# Designing a minibinder against peptide deformylase

A proline presents its rigid, nonpolar ring from a loop near the N-terminus of our target, bacterial peptide deformylase. Elsewhere, the site mixes leucines and charged side chains. A 91-residue minibinder meets this surface mainly with helices 3 and 4. All structures and binding effects described here are computed predictions, not measurements.

Target sequence: MPVRPILLLPNPLLRQTAPPADWAAPDTARVIQDLWDTLDSHVGVGLAAPQIGESLRAIVVDATRARRPAANHGRLALLNPRILLAEGRISFREGCLSVPDLVAHISRAERVAVAALAPDGSPLTIEAEGFEAVILQHEIDHLNGQLFIDRVRRARDLKPRSA

Starting binder: KIEEAIRLFERLKREDRPSSEDILELVLLFIGPDGELDLSGLDDDIAHDFLLFFARVISRYPDDPELRALIMRMYRAFLKMIRRREERRRR

Backbone model:
Amino acid sequence: MPVRPILLLPNPLLRQTAPPADWAAPDTARVIQDLWDTLDSHVGVGLAAPQIGESLRAIVVDATRARRPAANHGRLALLNPRILLAEGRISFREGCLSVPDLVAHISRAERVAVAALAPDGSPLTIEAEGFEAVILQHEIDHLNGQLFIDRVRRARDLKPRSA
Amino acid sequence: KIEEAIRLFERLKREDRPSSEDILELVLLFIGPDGELDLSGLDDDIAHDFLLFFARVISRYPDDPELRALIMRMYRAFLKMIRRREERRRR
């Protein structure tokens, strides 16, 4: 039902650290549903609660939209995600719904282990690789007030998005 | 003025949160006598550095809407200039 407006630069909420989510709170369930509704109405593979104006540690990730065949965990809704391990390096061309004018080649860990809660409060550990690992790192950055442009190593890797 | 702007910028880009006064000083170095921005003296590498810098800082001054508007103006100016240069190269 509620597709939420996606917050864009220069909204300062994008730079705030989100507090932990309470899986049992009714507002948390509503935010997760809003994240899915909003992501599904756009071309994208992930969304974090701060991007829809909600200051809590919740993300959704849908790696099934990957163009190359790869094992992944499908549609994930994660509360309080935390990277336990990060190994290797991989580069992808990243964009962000909150930074619509820019794209950049970003280097991230190739493999990650992420601890989180499912929406029902069940503990999870997700071991992800490749594109799914990149998505998870990107969305977790949002919870810490970090945007993909913060990880640009060389300014020339940052480009205006084509019209 | 371009050399002054580059020197100040090289210092500021190393800081997590440059002061409002330093950002204003940097912007004023690009403003000509008619009040218009003049970015034409910057090479492509420096221009990309400025775009990245302003994109990173634009939302880090929540209590200063006038500064944010000024930073947004700079961000848009660099974005537009870089787009135009890329379009010329494609032709």
């Amino acid at each position: 039902m509620p597709v939420r407006p996606i917050l864009l630069l220069p909204n300062p909420l994008l730079r705030q650290t989100a507090p932990p989510a309470d899986w049992a709170a009714p507002d948390t369930a509503r935010v997760i549903q809003d994240l899915w509704d909003t992501l599904d109405s756009h071309v994208g593979v992930g969304l974090a609660a701060p991007q829809i104006g909600e200051s809590l540690r919740a993300i959704v990730v849908d790696a099934t939209r990957a163009r190359r065949p790869a094992a992944n965990h499908g549609r994930l809704a994660l509360l309080n995600p935390r990277i336990l391990l990060a190994e290797g390096r991989i580069s992808f061309r990243e964009g962000c719904l909150s930074v619509p004018d820019l794209v950049a080649h970003i280097s991230r860990a190739e493999r990650v282990a992420v601890a989180a809660l499912a929406p029902d409060g069940s503990p999870l550990t997700i071991e992800a690789e490749g594109f799914e690992a990149v998505i998870l790192q990107h969305e977790i950055d949002h919870l810490n007030g970090q945007l993909f442009i913060d990880r640009v190593r060389r300014a020339r890797d940052l480009k205006p998005r084509s019209a | 003025k371009i050399e002054e702007a580059i020197r100040l910028f090289e210092r500021l880009k190393r800081e997590d949160r440059p002061s409002s006064e330093d950002i204003l000083e940097l912007v004023l170095l690009f403003i000509g006598p008619d009040g218009e921005l003049d970015l034409s003296g910057l090479d492509d590498d420096i221009a990309h550095d400025f775009l990245l810098f302003f994109a990173r800082v634009i939302s880090r001054y929540p209590d200063d809407p006038e500064l944010r508007a000024l930073i947004m103006r700079m961000y848009r100016a660099f974005l537009k200039m870089i787009r135009r240069r890329e379009e010329r190269r494609r032709r």

Mutations are always in the binder, and each variant is compared with the current lead, initially the starting design.

## Arg56Phe and Leu79Val

Would you expect Arg56Phe with Leu79Val to make a better or a worse binder? A much worse one, by prediction, with no reliable placement on the target. In the lead, Arg56 on helix 3 hydrogen-bonds to the target's backbone at Ile149, Asp150 and Val152, which a phenyl ring cannot do. Valine also shortens Leu79, which touches the target's Asp101 and Pro160 from helix 4. Either loss could matter.

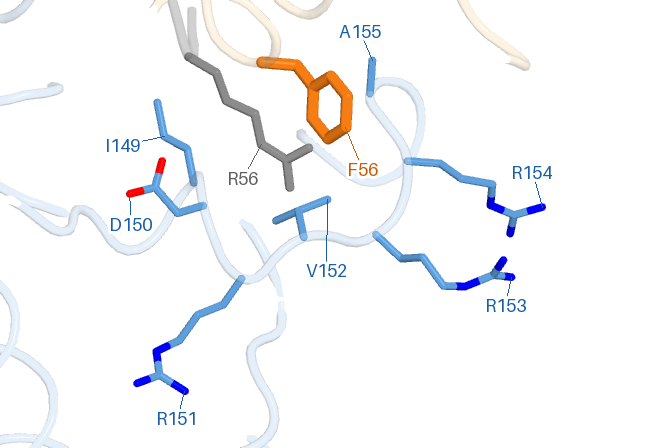
Arg56Phe beside target residues Ile149 to Ala155, with the old side chain gray, the new one orange and the target blue. Dashes in these pictures mark polar contacts in a single prediction; the text counts only contacts that most of the models share.

## Leu51Met and Tyr75Trp

Do Leu51Met and Tyr75Trp leave predicted affinity intact? No, it drops sharply, and the binding arrangement becomes uncertain. Leu51 on helix 3 and Tyr75 on helix 4 both rest against the target's Leu102, with Leu51 also reaching Leu158. The replacements are hydrophobic too, so shape may matter here.

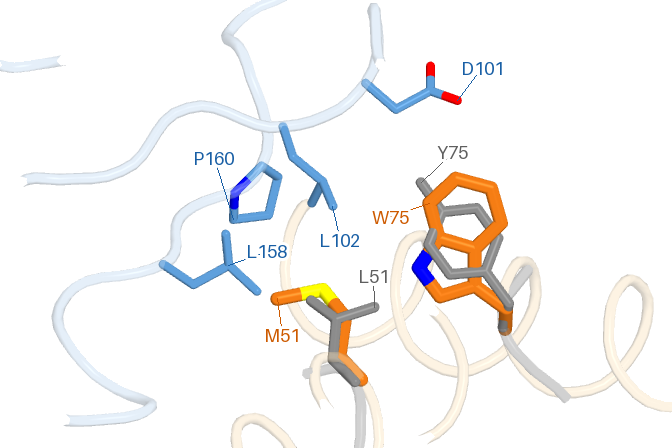
Leu51Met and Tyr75Trp with the target's Asp101, Leu102, Leu158 and Pro160.

## Arg56Phe and Tyr75Met

True or false: Arg56Phe with Tyr75Met favors binding. False; the pair is predicted to disfavor it strongly, leaving no dependable docked structure. Arginine's hydrogen-bond donors are again removed, this time along with the ring that meets the target's Leu102.

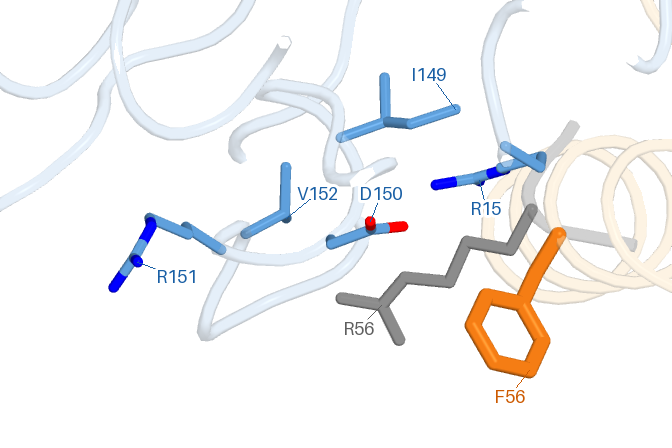
Arg56Phe, overlaid on the earlier design's pose, near the target's Arg15 and Ile149 to Val152.

## Ser59Trp and Tyr75Arg

Is the binder better or worse with Ser59Trp and Tyr75Arg? Far worse in the model, which cannot dock it convincingly. Little Ser59 on helix 3 touches the target's Pro10 and hydrogen-bonds to its Arg15, where tryptophan may not fit. Arginine at 75 would bring a charge toward the target's nonpolar Leu102.

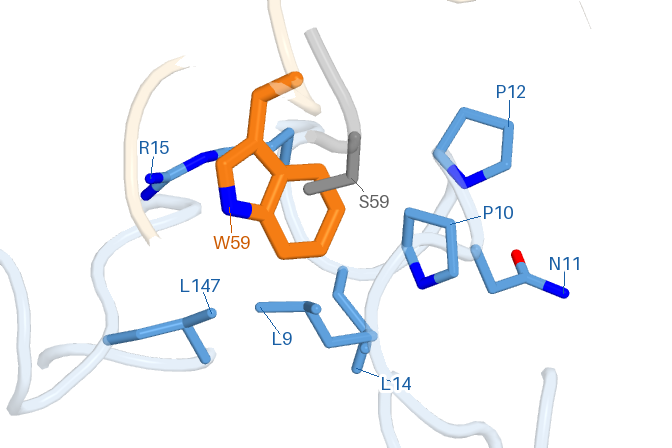
Ser59Trp near the target's Leu9 to Pro12 and Arg15.

## Asp45His and Leu51Asn

Does predicted affinity survive Asp45His and Leu51Asn? No, it falls. Asp45 on helix 3 forms a salt bridge with the target's Arg156, whereas histidine makes no lasting contact. Polar Asn51 only grazes the two target leucines that Leu51 covers. Meanwhile, the binder's Ser59 trades its bond to Arg15 for bonds to the target backbone at Pro10 and Asn11.

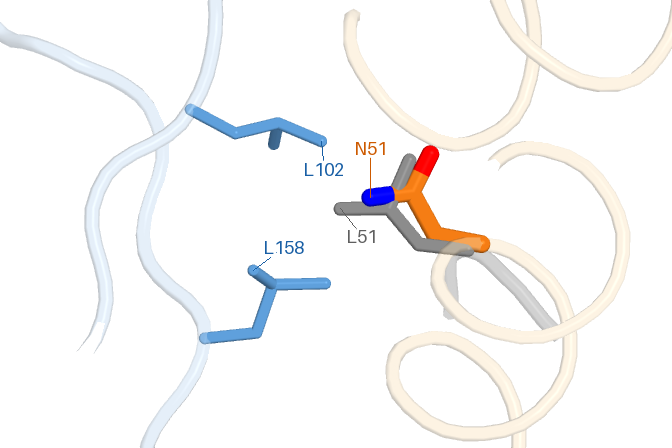
Leu51Asn with the target's Leu102 and Leu158.

## Asp49Leu and Leu52Arg

True or false: Asp49Leu with Leu52Arg helps binding. False; predicted binding suffers badly, and no credible pose emerges. On helix 3, Asp49 touches the target's Ala155, while Leu52 nestles among its Ile149, Val152, Ala155 and Leu158. Placing a charge in that greasy patch is probably costly, though its effect is not isolated.

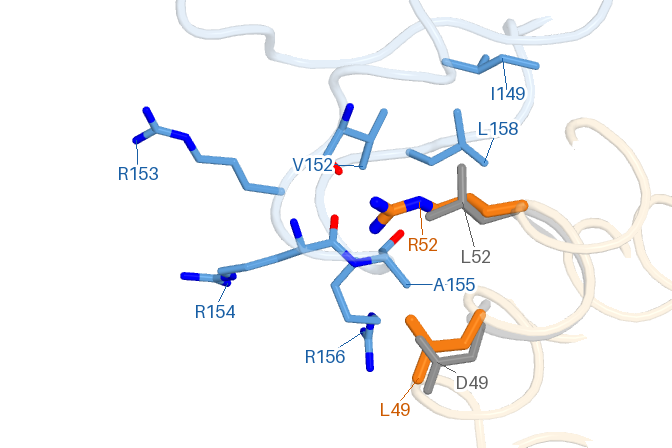
Leu52Arg and Asp49Leu, overlaid on the earlier design's pose, near the target's Ile149, Val152, Ala155 and Leu158.

## Asp45Phe and Arg60Met

Do Asp45Phe and Arg60Met give a better or a worse binder? A worse one, as computed. Phe45 merely brushes the target's Arg156. Arg60 on helix 3 lies close to the target's like-charged Arg15 but pairs with its Asp150, and methionine keeps neither contact. Losing the salt bridges plausibly outweighs any relief from repulsion.

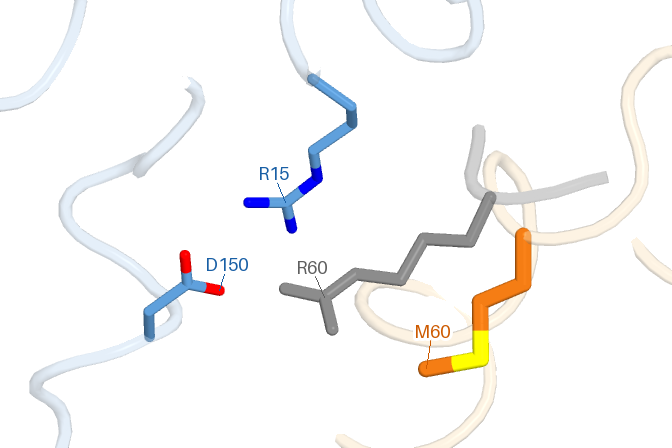
Arg60Met with the target's Arg15 and Asp150.

## Asp44Gln and Leu51Trp

Is affinity preserved with Asp44Gln and Leu51Trp? No, it is predicted to decline. Glutamine gives up Asp44's faint contact with the target's Arg156. Trp51 keeps both target leucines and reaches Lys159 and Pro160, but the binder's Asp45 and His48 stop packing against Arg156, and its Asp49 leaves Ala155. The bulky ring may displace this end of helix 3.

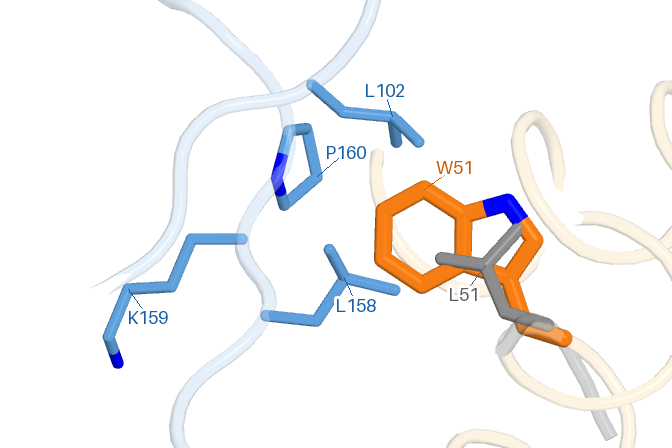
Leu51Trp with the target's Leu102 and Leu158 to Pro160.

## Asp49Ile and Arg56Tyr

True or false: Asp49Ile with Arg56Tyr strengthens binding. False; the model strongly disfavors it and finds no trustworthy pose. Isoleucine changes the side chain facing the target's Ala155, and tyrosine's hydroxyl is unlikely to reproduce arginine's spread of backbone bonds. Every aromatic tried at 56 fares poorly, although always with a second mutation.

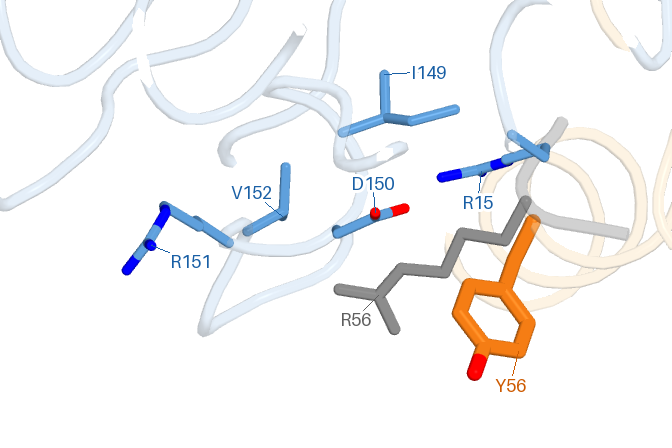
Arg56Tyr near the target's Arg15 and Ile149 to Val152.

## Ile58Val and Pro62His

Do Ile58Val and Pro62His make the binder better or worse? Better, by prediction, so this becomes the current lead. Val58 on helix 3 retains contact with the target's Leu9 and Pro10, and His62, in the following loop, still meets its Pro12. The binder's Arg68 now touches Pro10, while Ser59 switches from Arg15 to the backbone of Pro10 and Asn11. The helix may sit more snugly, but the same switch accompanies Asp45His and Leu51Asn, so it cannot be the whole explanation.

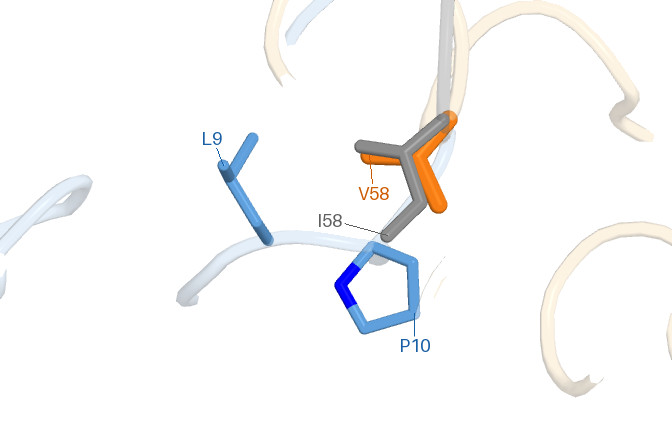
Ile58Val with the target's Leu9 and Pro10.

## Arg60Ala and Tyr75Asn

Do Arg60Ala and Tyr75Asn maintain the new lead's predicted affinity? No, it plunges. In this lead, Arg60 lies against the target's Arg15, and Tyr75 both touches Leu102 and hydrogen-bonds to Asp101. Neither shorter replacement holds a contact, and the binder's Leu52 loses Ile149. A new salt bridge from binder Glu86 to target Lys159 evidently does not compensate.

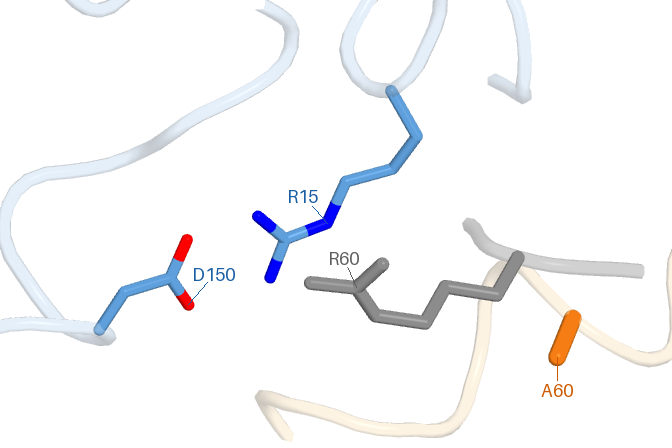
Arg60Ala with the target's Arg15 and Asp150.

## Val58Arg and Arg83Gly

True or false: Val58Arg with Arg83Gly promotes binding. False; computed binding is far weaker. Arg58 gains a salt bridge with the target's Asp101 but abandons Pro10. On helix 4, Arg83 lies against the target's Pro160 and bonds to the backbone of Arg161, whereas glycine scarcely reaches Pro160. An added charge pair can come at too high a price.

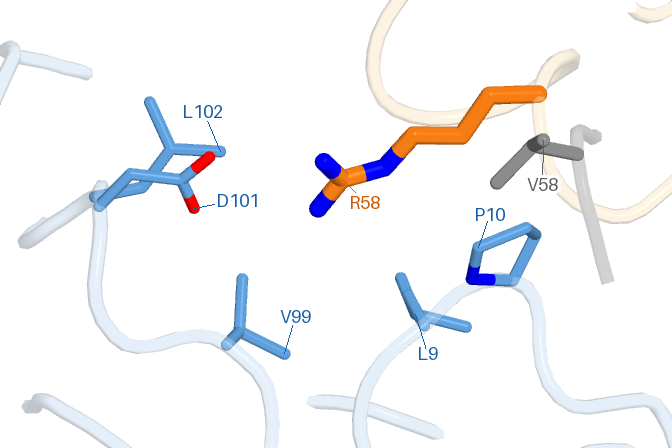
Val58Arg with the target's Leu9, Pro10 and Asp101.

## Asp16Pro and Arg68Thr

Would Asp16Pro with Arg68Thr yield a better or a worse binder? A better one in the model, and both mutations carry forward. Loop position 16 has no persistent target contact before or after. Thr68 on helix 4 keeps the target's Pro10 but gives up Pro12, while binder residues Val58 and Ser59 also shed contacts. These losses do not explain the gain; proline might stiffen the binder's loop.

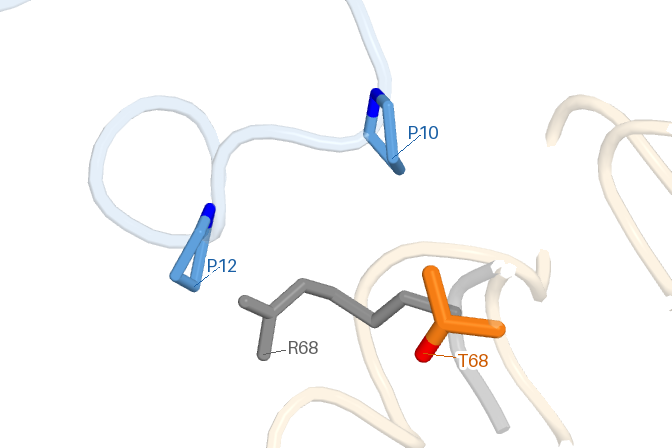
Arg68Thr with the target's Pro10 and Pro12.

## Leu52Tyr and Arg83Phe

Do Leu52Tyr and Arg83Phe leave affinity untouched? No, the prediction is a drop. Tyr52 loses the target's Ile149, and the binder's Leu51 comes away from Leu102 and Leu158, suggesting a poor fit for the larger ring. Phe83 still meets the target's Pro160 but lacks the bond to Arg161. The binder's Arg56 gains a salt bridge with Asp150 while losing its bond to Ile149.

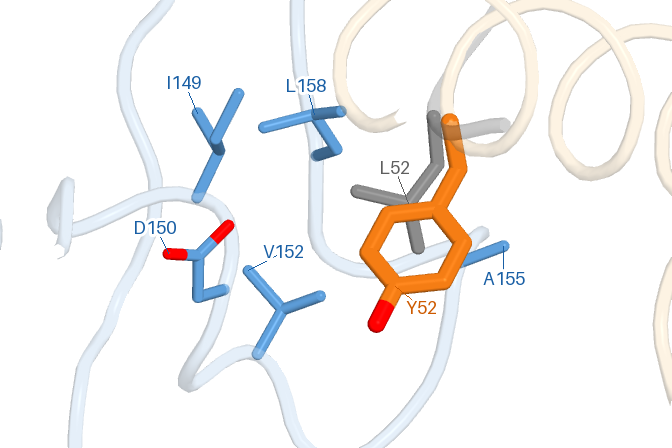
Leu52Tyr with the target's Ile149, Val152, Ala155 and Leu158.

## Phe78Leu and Leu79Ile

True or false: Phe78Leu with Leu79Ile favors binding. True, as predicted, and this variant takes the lead. Position 78 on helix 4 makes no sustained target contact with either side chain. Ile79 keeps the target's Asp101 and Pro160 and adds Leu102. Its branching may suit that surface, although Leu78 could contribute through the binder's own packing.

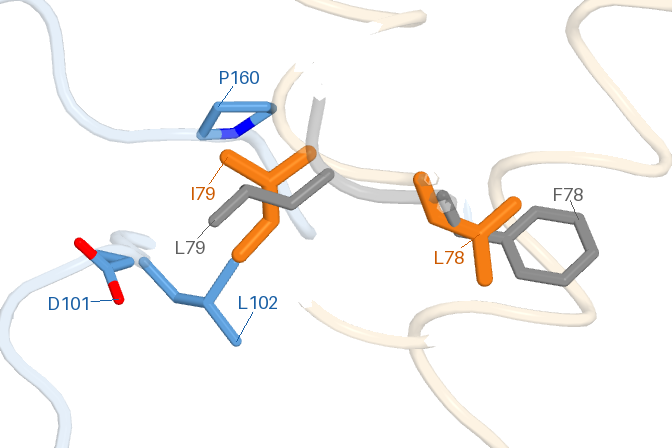
Leu79Ile and Phe78Leu with the target's Asp101, Leu102 and Pro160.

## What this target wants

The best design carries Asp16Pro, Ile58Val, Pro62His, Arg68Thr, Phe78Leu and Leu79Ile. It is predicted to bind far better than the start, with a confidently modelled interface.

Final binder: KIEEAIRLFERLKREPRPSSEDILELVLLFIGPDGELDLSGLDDDIAHDFLLFFARVVSRYHDDPELTALIMRMYRALIKMIRRREERRRR

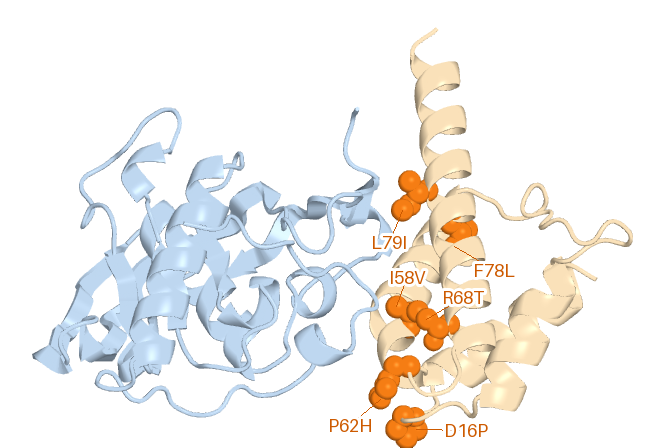
The final complex, with the target pale blue, the binder pale orange and side chains that differ from the start as orange spheres.

Because mutations come in pairs, individual preferences remain inferences. The predictions favor a hydrophobic center, with binder Leu51, Tyr75 and Ile79 around the target's Leu102, and Leu52 among its Ile149, Val152, Ala155 and Leu158. They also favor keeping the polar anchors: binder Arg56 on the target backbone at Ile149, Asp150 and Val152, Arg83 on the backbone of Arg161, and Asp45 paired with Arg156.

Around the target's Pro10, the models prefer compact side chains, namely Val58, Ser59 and Thr68, alongside Met72 and with His62 against Pro12. They disfavor variants with aromatics at 56, bulky rings at 51, 52 or 59, arginine at 52 or 58, or replacements for Asp45, Arg60, Tyr75 or Arg83.